# Editing a helical minibinder against a DUF192 protein

A tryptophan on a loop is the most distinctive residue of this site, which also offers phenylalanines, leucines, methionines and a few charges. The target is a DUF192 domain-containing protein from unclassified Chloroflexota, and the sequence may cover just one domain.

Target: MKTVIISNLTQSQVRPIQAGYCASFLCQLRGLMFRESIPAGEGLLLVQKKDDKLSATIHMMFMRFDICAVWMNKACEVVDVRYARRWGLAFAPRTAACYVLELNAARINDFCIGDKVHIDESVSTN

Starting binder, 72 residues in four helices: NEEYDEELEALYKKNPAAKVMAKIYKVLKGKDLDDEEAEKKAKKLMKKIIKELKDEFPDEKEDIEEFEKELE

The predicted pose of the binder on its target:
Amino acid sequence: MKTVIISNLTQSQVRPIQAGYCASFLCQLRGLMFRESIPAGEGLLLVQKKDDKLSATIHMMFMRFDICAVWMNKACEVVDVRYARRWGLAFAPRTAACYVLELNAARINDFCIGDKVHIDESVSTN
Amino acid sequence: NEEYDEELEALYKKNPAAKVMAKIYKVLKGKDLDDEEAEKKAKKLMKKIIKELKDEFPDEKEDIEEFEKELE
């Protein structure tokens, strides 16, 4: 799975995230299921083709920890941020999005609606 | 209900993974299960659904079969 570097351009003090680029059916289904935790410097970026509320909905089934979910539109602007409890069943953004960034729950204050984000796709995974 | 079915079909076209999770949620919703029982039923349902869907995702078939092992 390809890895990207995600930076908050609006808040330059926010530590960048190394996130898996999650576009395949299985990756979006499995997500972070059955993992015990995720480090604060890592994340998972769920990717859809276009901005949409329904397609950007996430599910926390089989999750063993809570996360911070950050929704972004195609212009890489943050449109929603939610604390998602483990085993929570459905979390939809209030605004259409094509990206969902799943992060360690401790990062809940690192992204705000309206923030601009850079997704650096020049990094690849082995 | 017809309105629900239409929304579910739209979701499947846009995000097949979300549709799978929504199907499992619908079955588990309202049942009086402890966490261990809920996980067992969710795994069984996921395994059944994935078995039926893996031919629709031939590029990912090997990875899906690996995931099925985690559901056992």

Every structure and outcome here reflects how a prediction model sees the interface, and none is a laboratory measurement. Edits are always in the binder, and each mutant is compared with its parent, the best design so far.

## 1. Ala38Lys

Ala38, in helix 3, has no stable contact with the target. With lysine here, the binder is predicted to bind much more tightly, and this mutant becomes the parent. Lys38 lies against target Trp87, probably because its long aliphatic stem reaches an indole ring that a methyl group cannot.

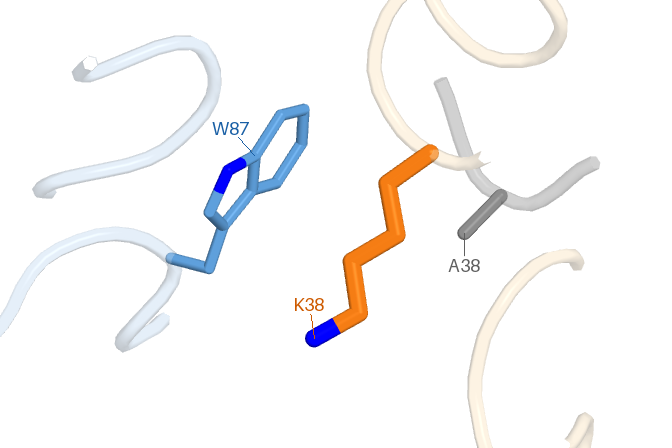
Ala38Lys beside target Trp87, with the old side chain gray, the new one orange and target residues blue. Here and below, any dashes link polar atoms that lie close in one sampled model; some don't hold up in repeat predictions, and the text doesn't count them.

## 2. Lys14Leu + Tyr25Ile + Ile64Trp

Lys14 forms a salt bridge with target Asp52 and touches Leu54, Tyr25 contacts target Met61 and Leu89, and Ile64 meets target Leu26. The predicted effect is strongly negative. Trp64 adds target Phe25 and Leu29, but the salt bridge goes and Ile25 misses target Leu89. Those losses may outweigh the gain.

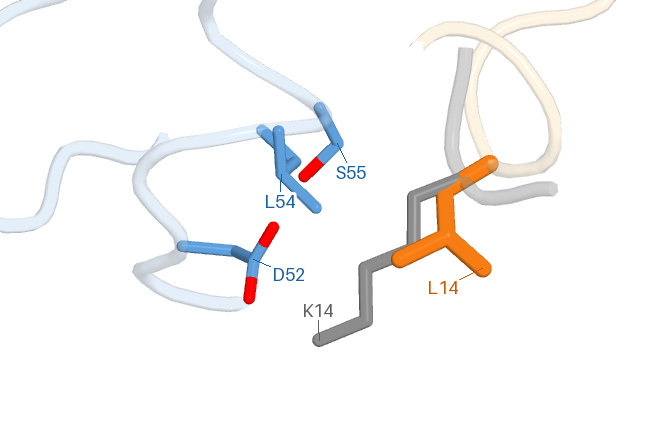
Lys14Leu with target Asp52, Leu54 and Ser55.

## 3. Met46Ile

Met46, in helix 3, rests on target Phe62. Predicted affinity decreases sharply. Ile46 makes no lasting target contact, which suggests that a shorter, branched side chain cannot match methionine's flexible reach.

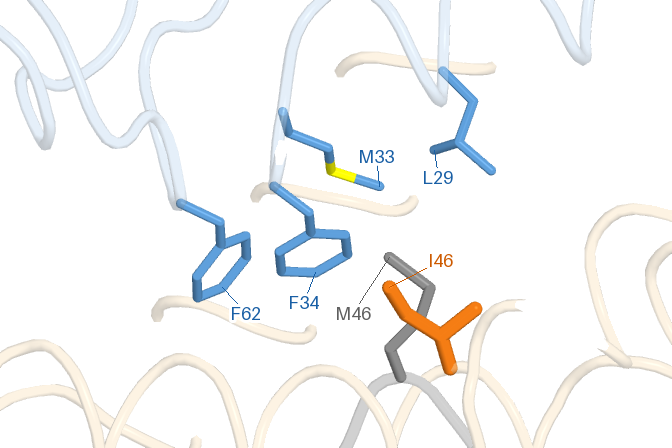
Met46Ile with target Leu29, Met33, Phe34 and Phe62.

## 4. Ile24Phe + Glu39Thr + Glu60Val

Ile24 touches target Met61 and Phe62. Glu39 pairs with target Arg64 and contacts Phe34 and Trp87, while Glu60 hydrogen-bonds to the backbone of target Phe25 and Leu26. The mutant is predicted to bind far more weakly. The model cannot place it reliably, so contacts offer no explanation.

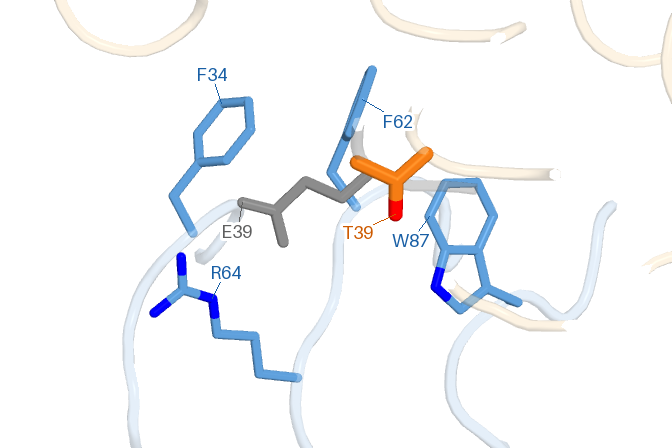
Glu39Thr with target Phe34, Phe62, Arg64 and Trp87.

## 5. Ala10Tyr + Leu28Ile + Phe57Ile

Ala10 grazes target Leu54, Leu28 touches target Trp87, and Phe57 meets target Phe25. The combination is predicted to be strongly deleterious. Tyr10 hydrogen-bonds to target Asp52, whose salt bridge with binder Lys14 disappears. Ile57 keeps its partner, but Ile28 leaves the tryptophan. Either loss could contribute.

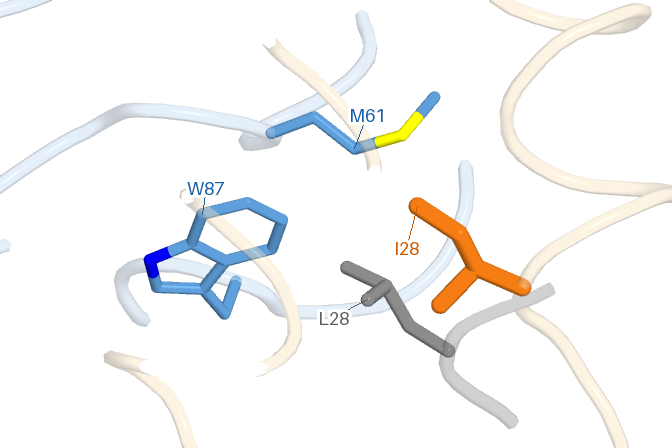
Leu28Ile with target Met61 and Trp87.

## 6. Ala17Val

Ala17, early in helix 2, sits against target Leu29. Valine is predicted to be neutral and is not retained. It adds target Phe25 and Gln28, while binder Ala22 loses target Leu89. There seems to be room here, but little reward for filling it.

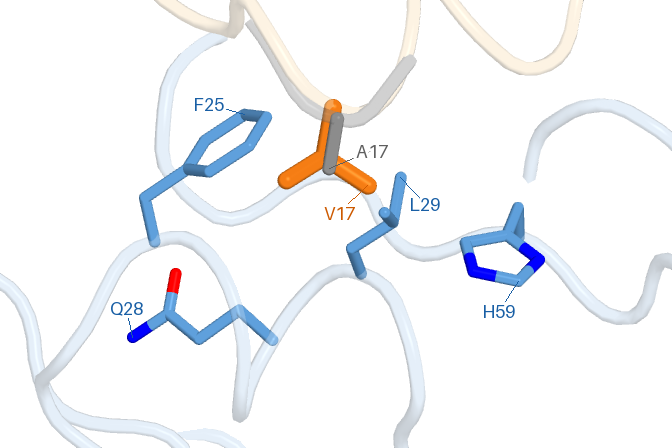
Ala17Val with target Phe25, Gln28, Leu29 and His59.

## 7. Lys13Glu + Tyr25Trp + Phe57His

Lys13 has no regular partner, Tyr25 contacts target Met61 and Leu89, and Phe57 reaches target Phe25 from a loop. Predicted affinity increases, and all three edits are carried forward. Their partners stay the same, while binder Val20 gains target Phe25. The larger indole may cover its hydrophobic patch better, but no edit can be credited separately.

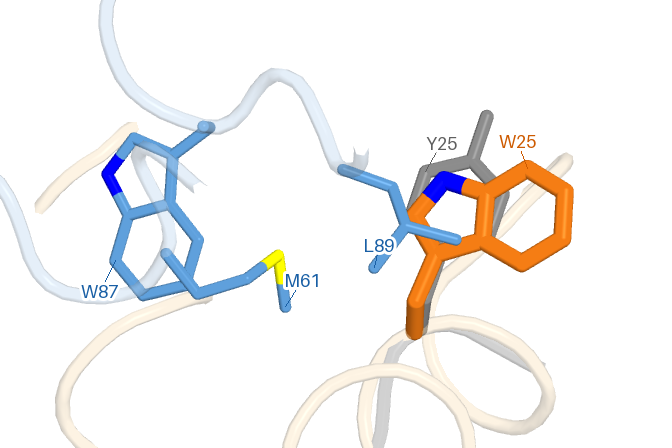
Tyr25Trp with target Met61, Trp87 and Leu89.

## 8. Leu28Asn + Lys43Leu + His57Leu

Leu28 touches target Trp87, Lys43 lies on target Phe34 near the similarly charged Arg64, and His57 meets target Phe25. These edits are predicted to impair binding severely. No dependable binding mode emerges, leaving the cause unresolved.

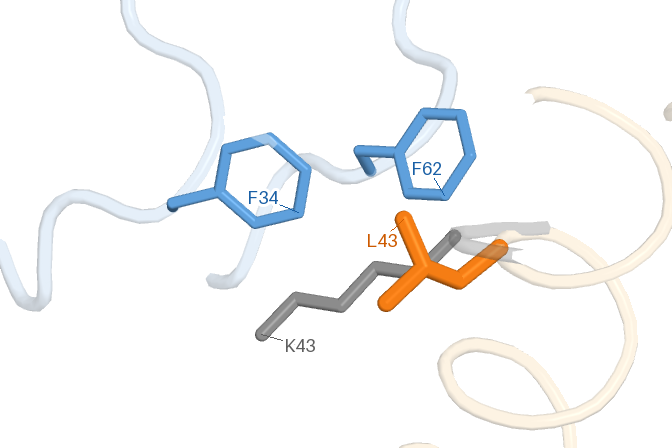
Lys43Leu with target Phe34 and Phe62.

## 9. Met21Val

Met21 extends from helix 2 among target Leu29, His59, Met61 and Phe62. The mutant is predicted to bind much more weakly. Val21 retains only His59 and Met61, and binder Ile24 also loses target Phe62. In this parent, valine probably leaves a largely hydrophobic space underfilled.

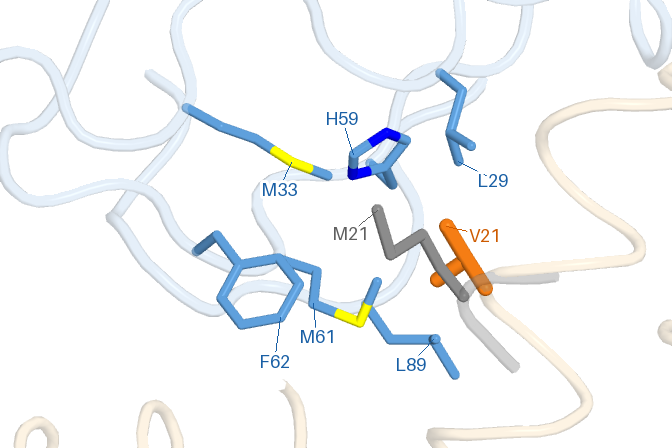
Met21Val with target Leu29, His59, Met61 and Phe62.

## 10. Glu7Phe + Met21Val + Ala22Ile

Glu7, in helix 1, makes no consistent contact, Met21 has the partners just described, and Ala22 touches target Leu89. The trio is predicted to improve binding and becomes the parent.

Phe7 covers target Leu54, Ala90 and Ala92, and Ile22 stays on target Leu89. Binder Leu8 and Ala10 also join the interface. Val21 still has its reduced set of contacts, so the other two edits together more than compensate for an edit that is costly alone. The new nonpolar surface under helix 1 is a plausible reason.

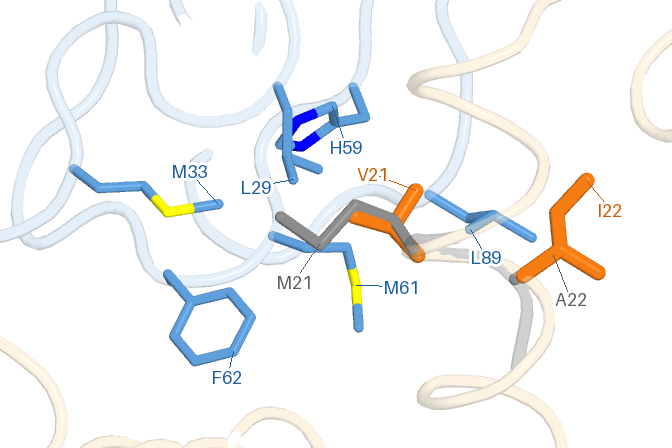
Met21Val and Ala22Ile with target Leu29, His59, Met61, Phe62 and Leu89.

## 11. Glu39Asp + Glu70Asp + Leu71Ala

Glu39 and Glu70 form salt bridges with target Arg64 and Arg30 respectively, and both, like Leu71, touch target Phe34. Shortening all three has a large negative predicted effect. Asp70 and Ala71 keep their partners, but Asp39 loses its salt bridge and only brushes target Phe62 and Trp87. Position 39 may need glutamate's extra methylene.

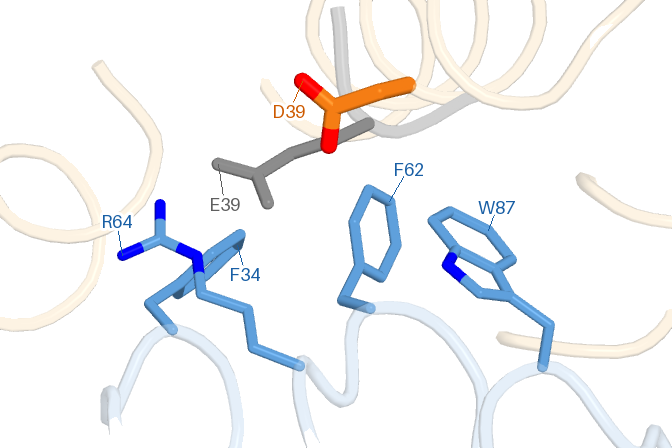
Glu39Asp with target Phe34, Phe62, Arg64 and Trp87.

## 12. Tyr4Pro + Asn15Ser + Val21Ile

Tyr4 skims target Leu89, the loop residue Asn15 hydrogen-bonds to the backbone of target Leu54 and Thr57, and Val21 contacts target His59 and Met61. Predicted affinity decreases greatly. Ile21 reaches target Leu29, but neither Pro4 nor Ser15 holds a contact. Serine may be too short for those hydrogen bonds, and proline could disturb helix 1.

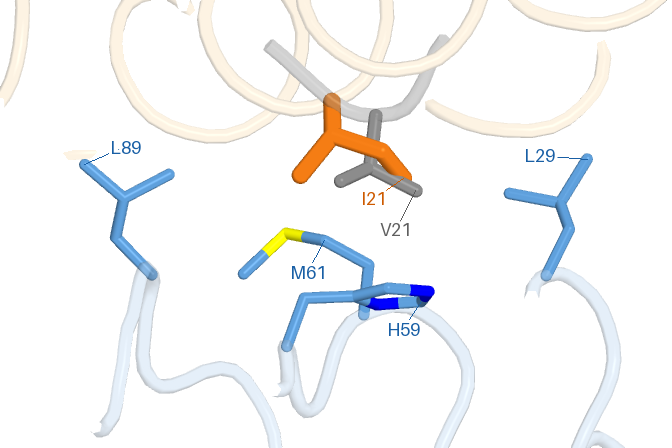
Val21Ile with target Leu29, His59, Met61 and Leu89.

## 13. Tyr4Asn + Phe7Leu + Glu70Ser

Tyr4 is at the fringe of target Leu89, Phe7 covers target Leu54, Ala90 and Ala92, and Glu70 pairs with target Arg30. The set is predicted to be highly deleterious. Leu7 scarcely reaches target Ala90, Asn4 and Ser70 have no stable partners, and binder Asn15 loses its backbone bonds. Weakened contacts from both helix 1 and helix 4 may be responsible.

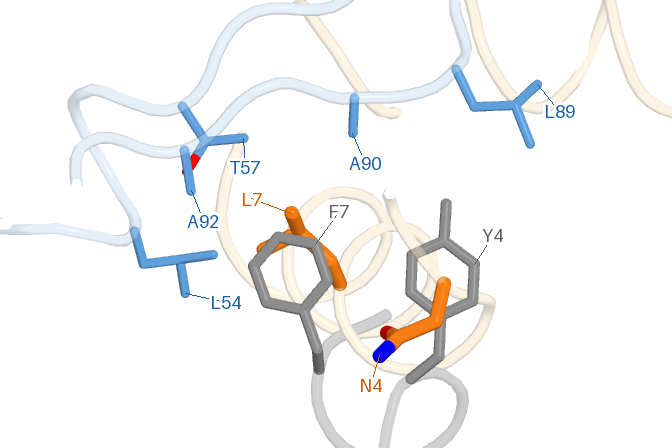
Phe7Leu and Tyr4Asn with target Leu54, Thr57, Leu89, Ala90 and Ala92.

## 14. Phe7Ser + Val21Thr + Glu60Tyr

Phe7 occupies the same nonpolar patch, Val21 meets target His59 and Met61, and Glu60 bonds to the backbone of target Phe25 and Leu26. This mutant is predicted to bind far more weakly. Thr21 keeps its partners, Tyr60 touches only target Phe25, and Ser7 disengages. The salt bridge of binder Lys14 and the hydrogen bonds of Asn15 also vanish, so a loosened helix 1 is one possible cause.

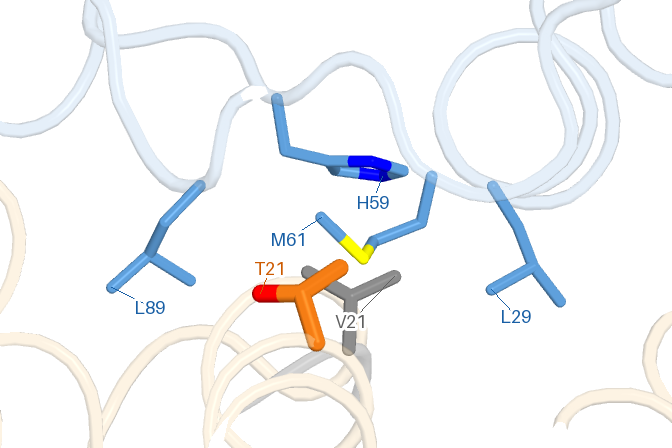
Val21Thr with target Leu29, His59, Met61 and Leu89.

## 15. Pro16Glu

Pro16 begins helix 2, against target Phe25. Predicted affinity is essentially unchanged, and the parent stays. Glu16 touches the same ring, suggesting that this contact does not require proline.

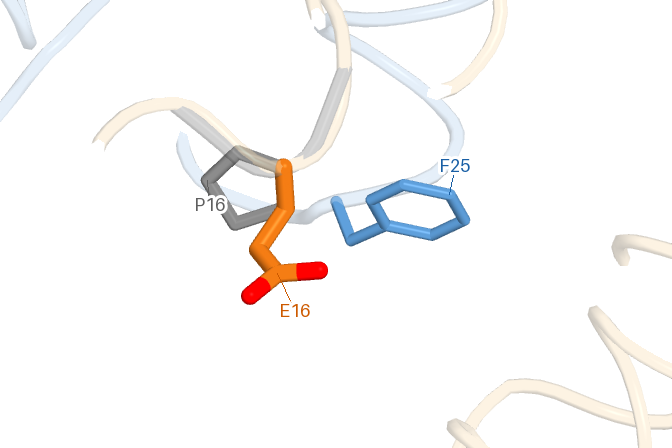
Pro16Glu with target Phe25.

## 16. Glu60Ser

Glu60 lies against target Ser24 and Phe25 and bonds to the backbone of Phe25 and Leu26. The edit is predicted to be neutral and is not kept. Ser60 gives up those bonds, while binder Asp63 gains target Leu26 and Trp25 regains target Met61. The new contacts may compensate, or the bonds may be worth little in competition with water.

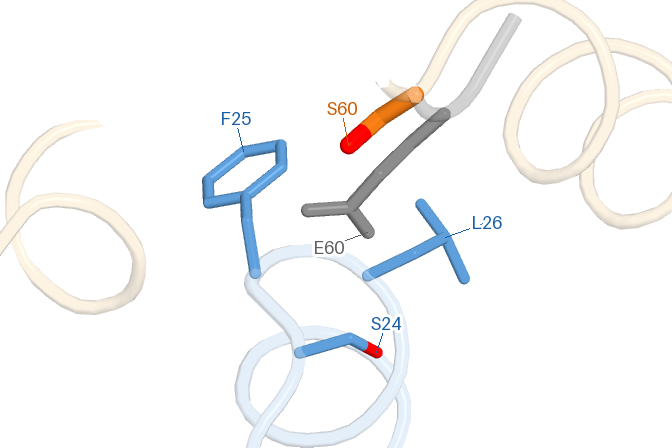
Glu60Ser with target Ser24, Phe25 and Leu26.

## 17. Lys14Tyr + Asn15Asp + Ala17Met

Lys14 pairs with target Asp52, Asn15 bonds to the target backbone, and Ala17 touches target Gln28 and Leu29. The predicted effect is strongly negative. Met17 adds target Phe25, but the salt bridge and hydrogen bonds are gone. Aspartate lacks asparagine's donor group, and the more negative binder surface probably suits target Asp52 poorly.

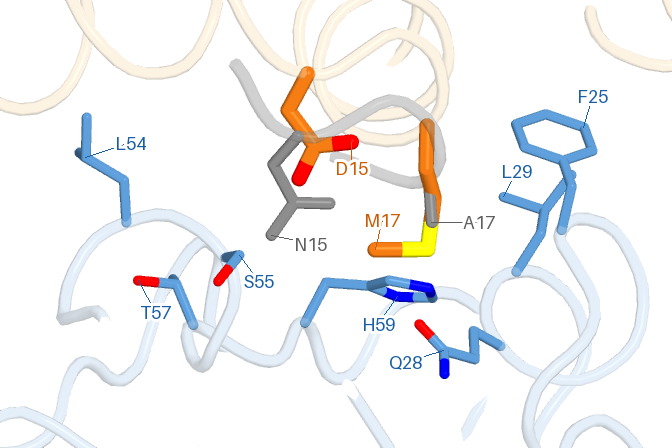
Ala17Met and Asn15Asp with target Phe25, Gln28, Leu29, Leu54 and Thr57.

## 18. Leu8Val + Glu39Arg + Ile64Thr

Leu8 touches target Leu89, Glu39 pairs with target Arg64, and Ile64 meets target Leu26. The edits are predicted to impair binding greatly. Val8 and Thr64 keep their partners, while Arg39 bonds to the backbone of target Phe62 and Met63 but brings a positive charge close to Arg64. The binder shifts and its Phe7 leaves the nonpolar patch, perhaps in response to the charge reversal.

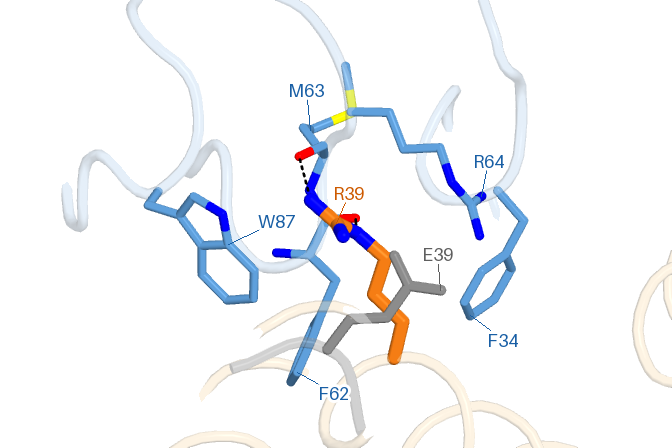
Glu39Arg with target Phe34, Phe62, Met63, Arg64 and Trp87.

## What this target wants

The best design is mutant 10, which carries Glu7Phe + Lys13Glu + Met21Val + Ala22Ile + Tyr25Trp + Ala38Lys + Phe57His. It is predicted to bind much more tightly than the starting binder, and its interface is modelled with confidence.

Final binder: NEEYDEFLEALYEKNPAAKVVIKIWKVLKGKDLDDEEKEKKAKKLMKKIIKELKDEHPDEKEDIEEFEKELE

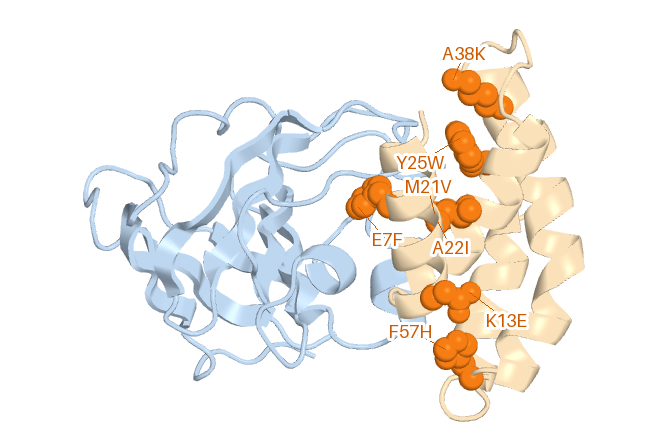
The final complex, with the target pale blue, the binder pale orange and side chains that differ from the start as orange spheres.

The predictions favor side chains long enough to reach the target's aromatic rings, most clearly Lys38 on target Trp87 and Met46 on target Phe62. Binder position 21 prefers methionine to valine when changed alone, although valine is accommodated alongside Phe7 and Ile22.

Less directly, the combined edits favor an aromatic ring at position 7 over target Leu54, Ala90 and Ala92, with hydrophobic bulk at positions 22 and 25 against target Leu89. They also support keeping Lys14 opposite target Asp52, the amide of Asn15 on the target backbone, and Glu39 opposite target Arg64.

Binder positions 16, 17 and 60 each tolerate a substitution without predicted gain. The predictions argue against shortening the main hydrophobic contacts, putting a positive charge at position 39, and giving up the polar contacts at positions 14 and 15 for extra bulk elsewhere.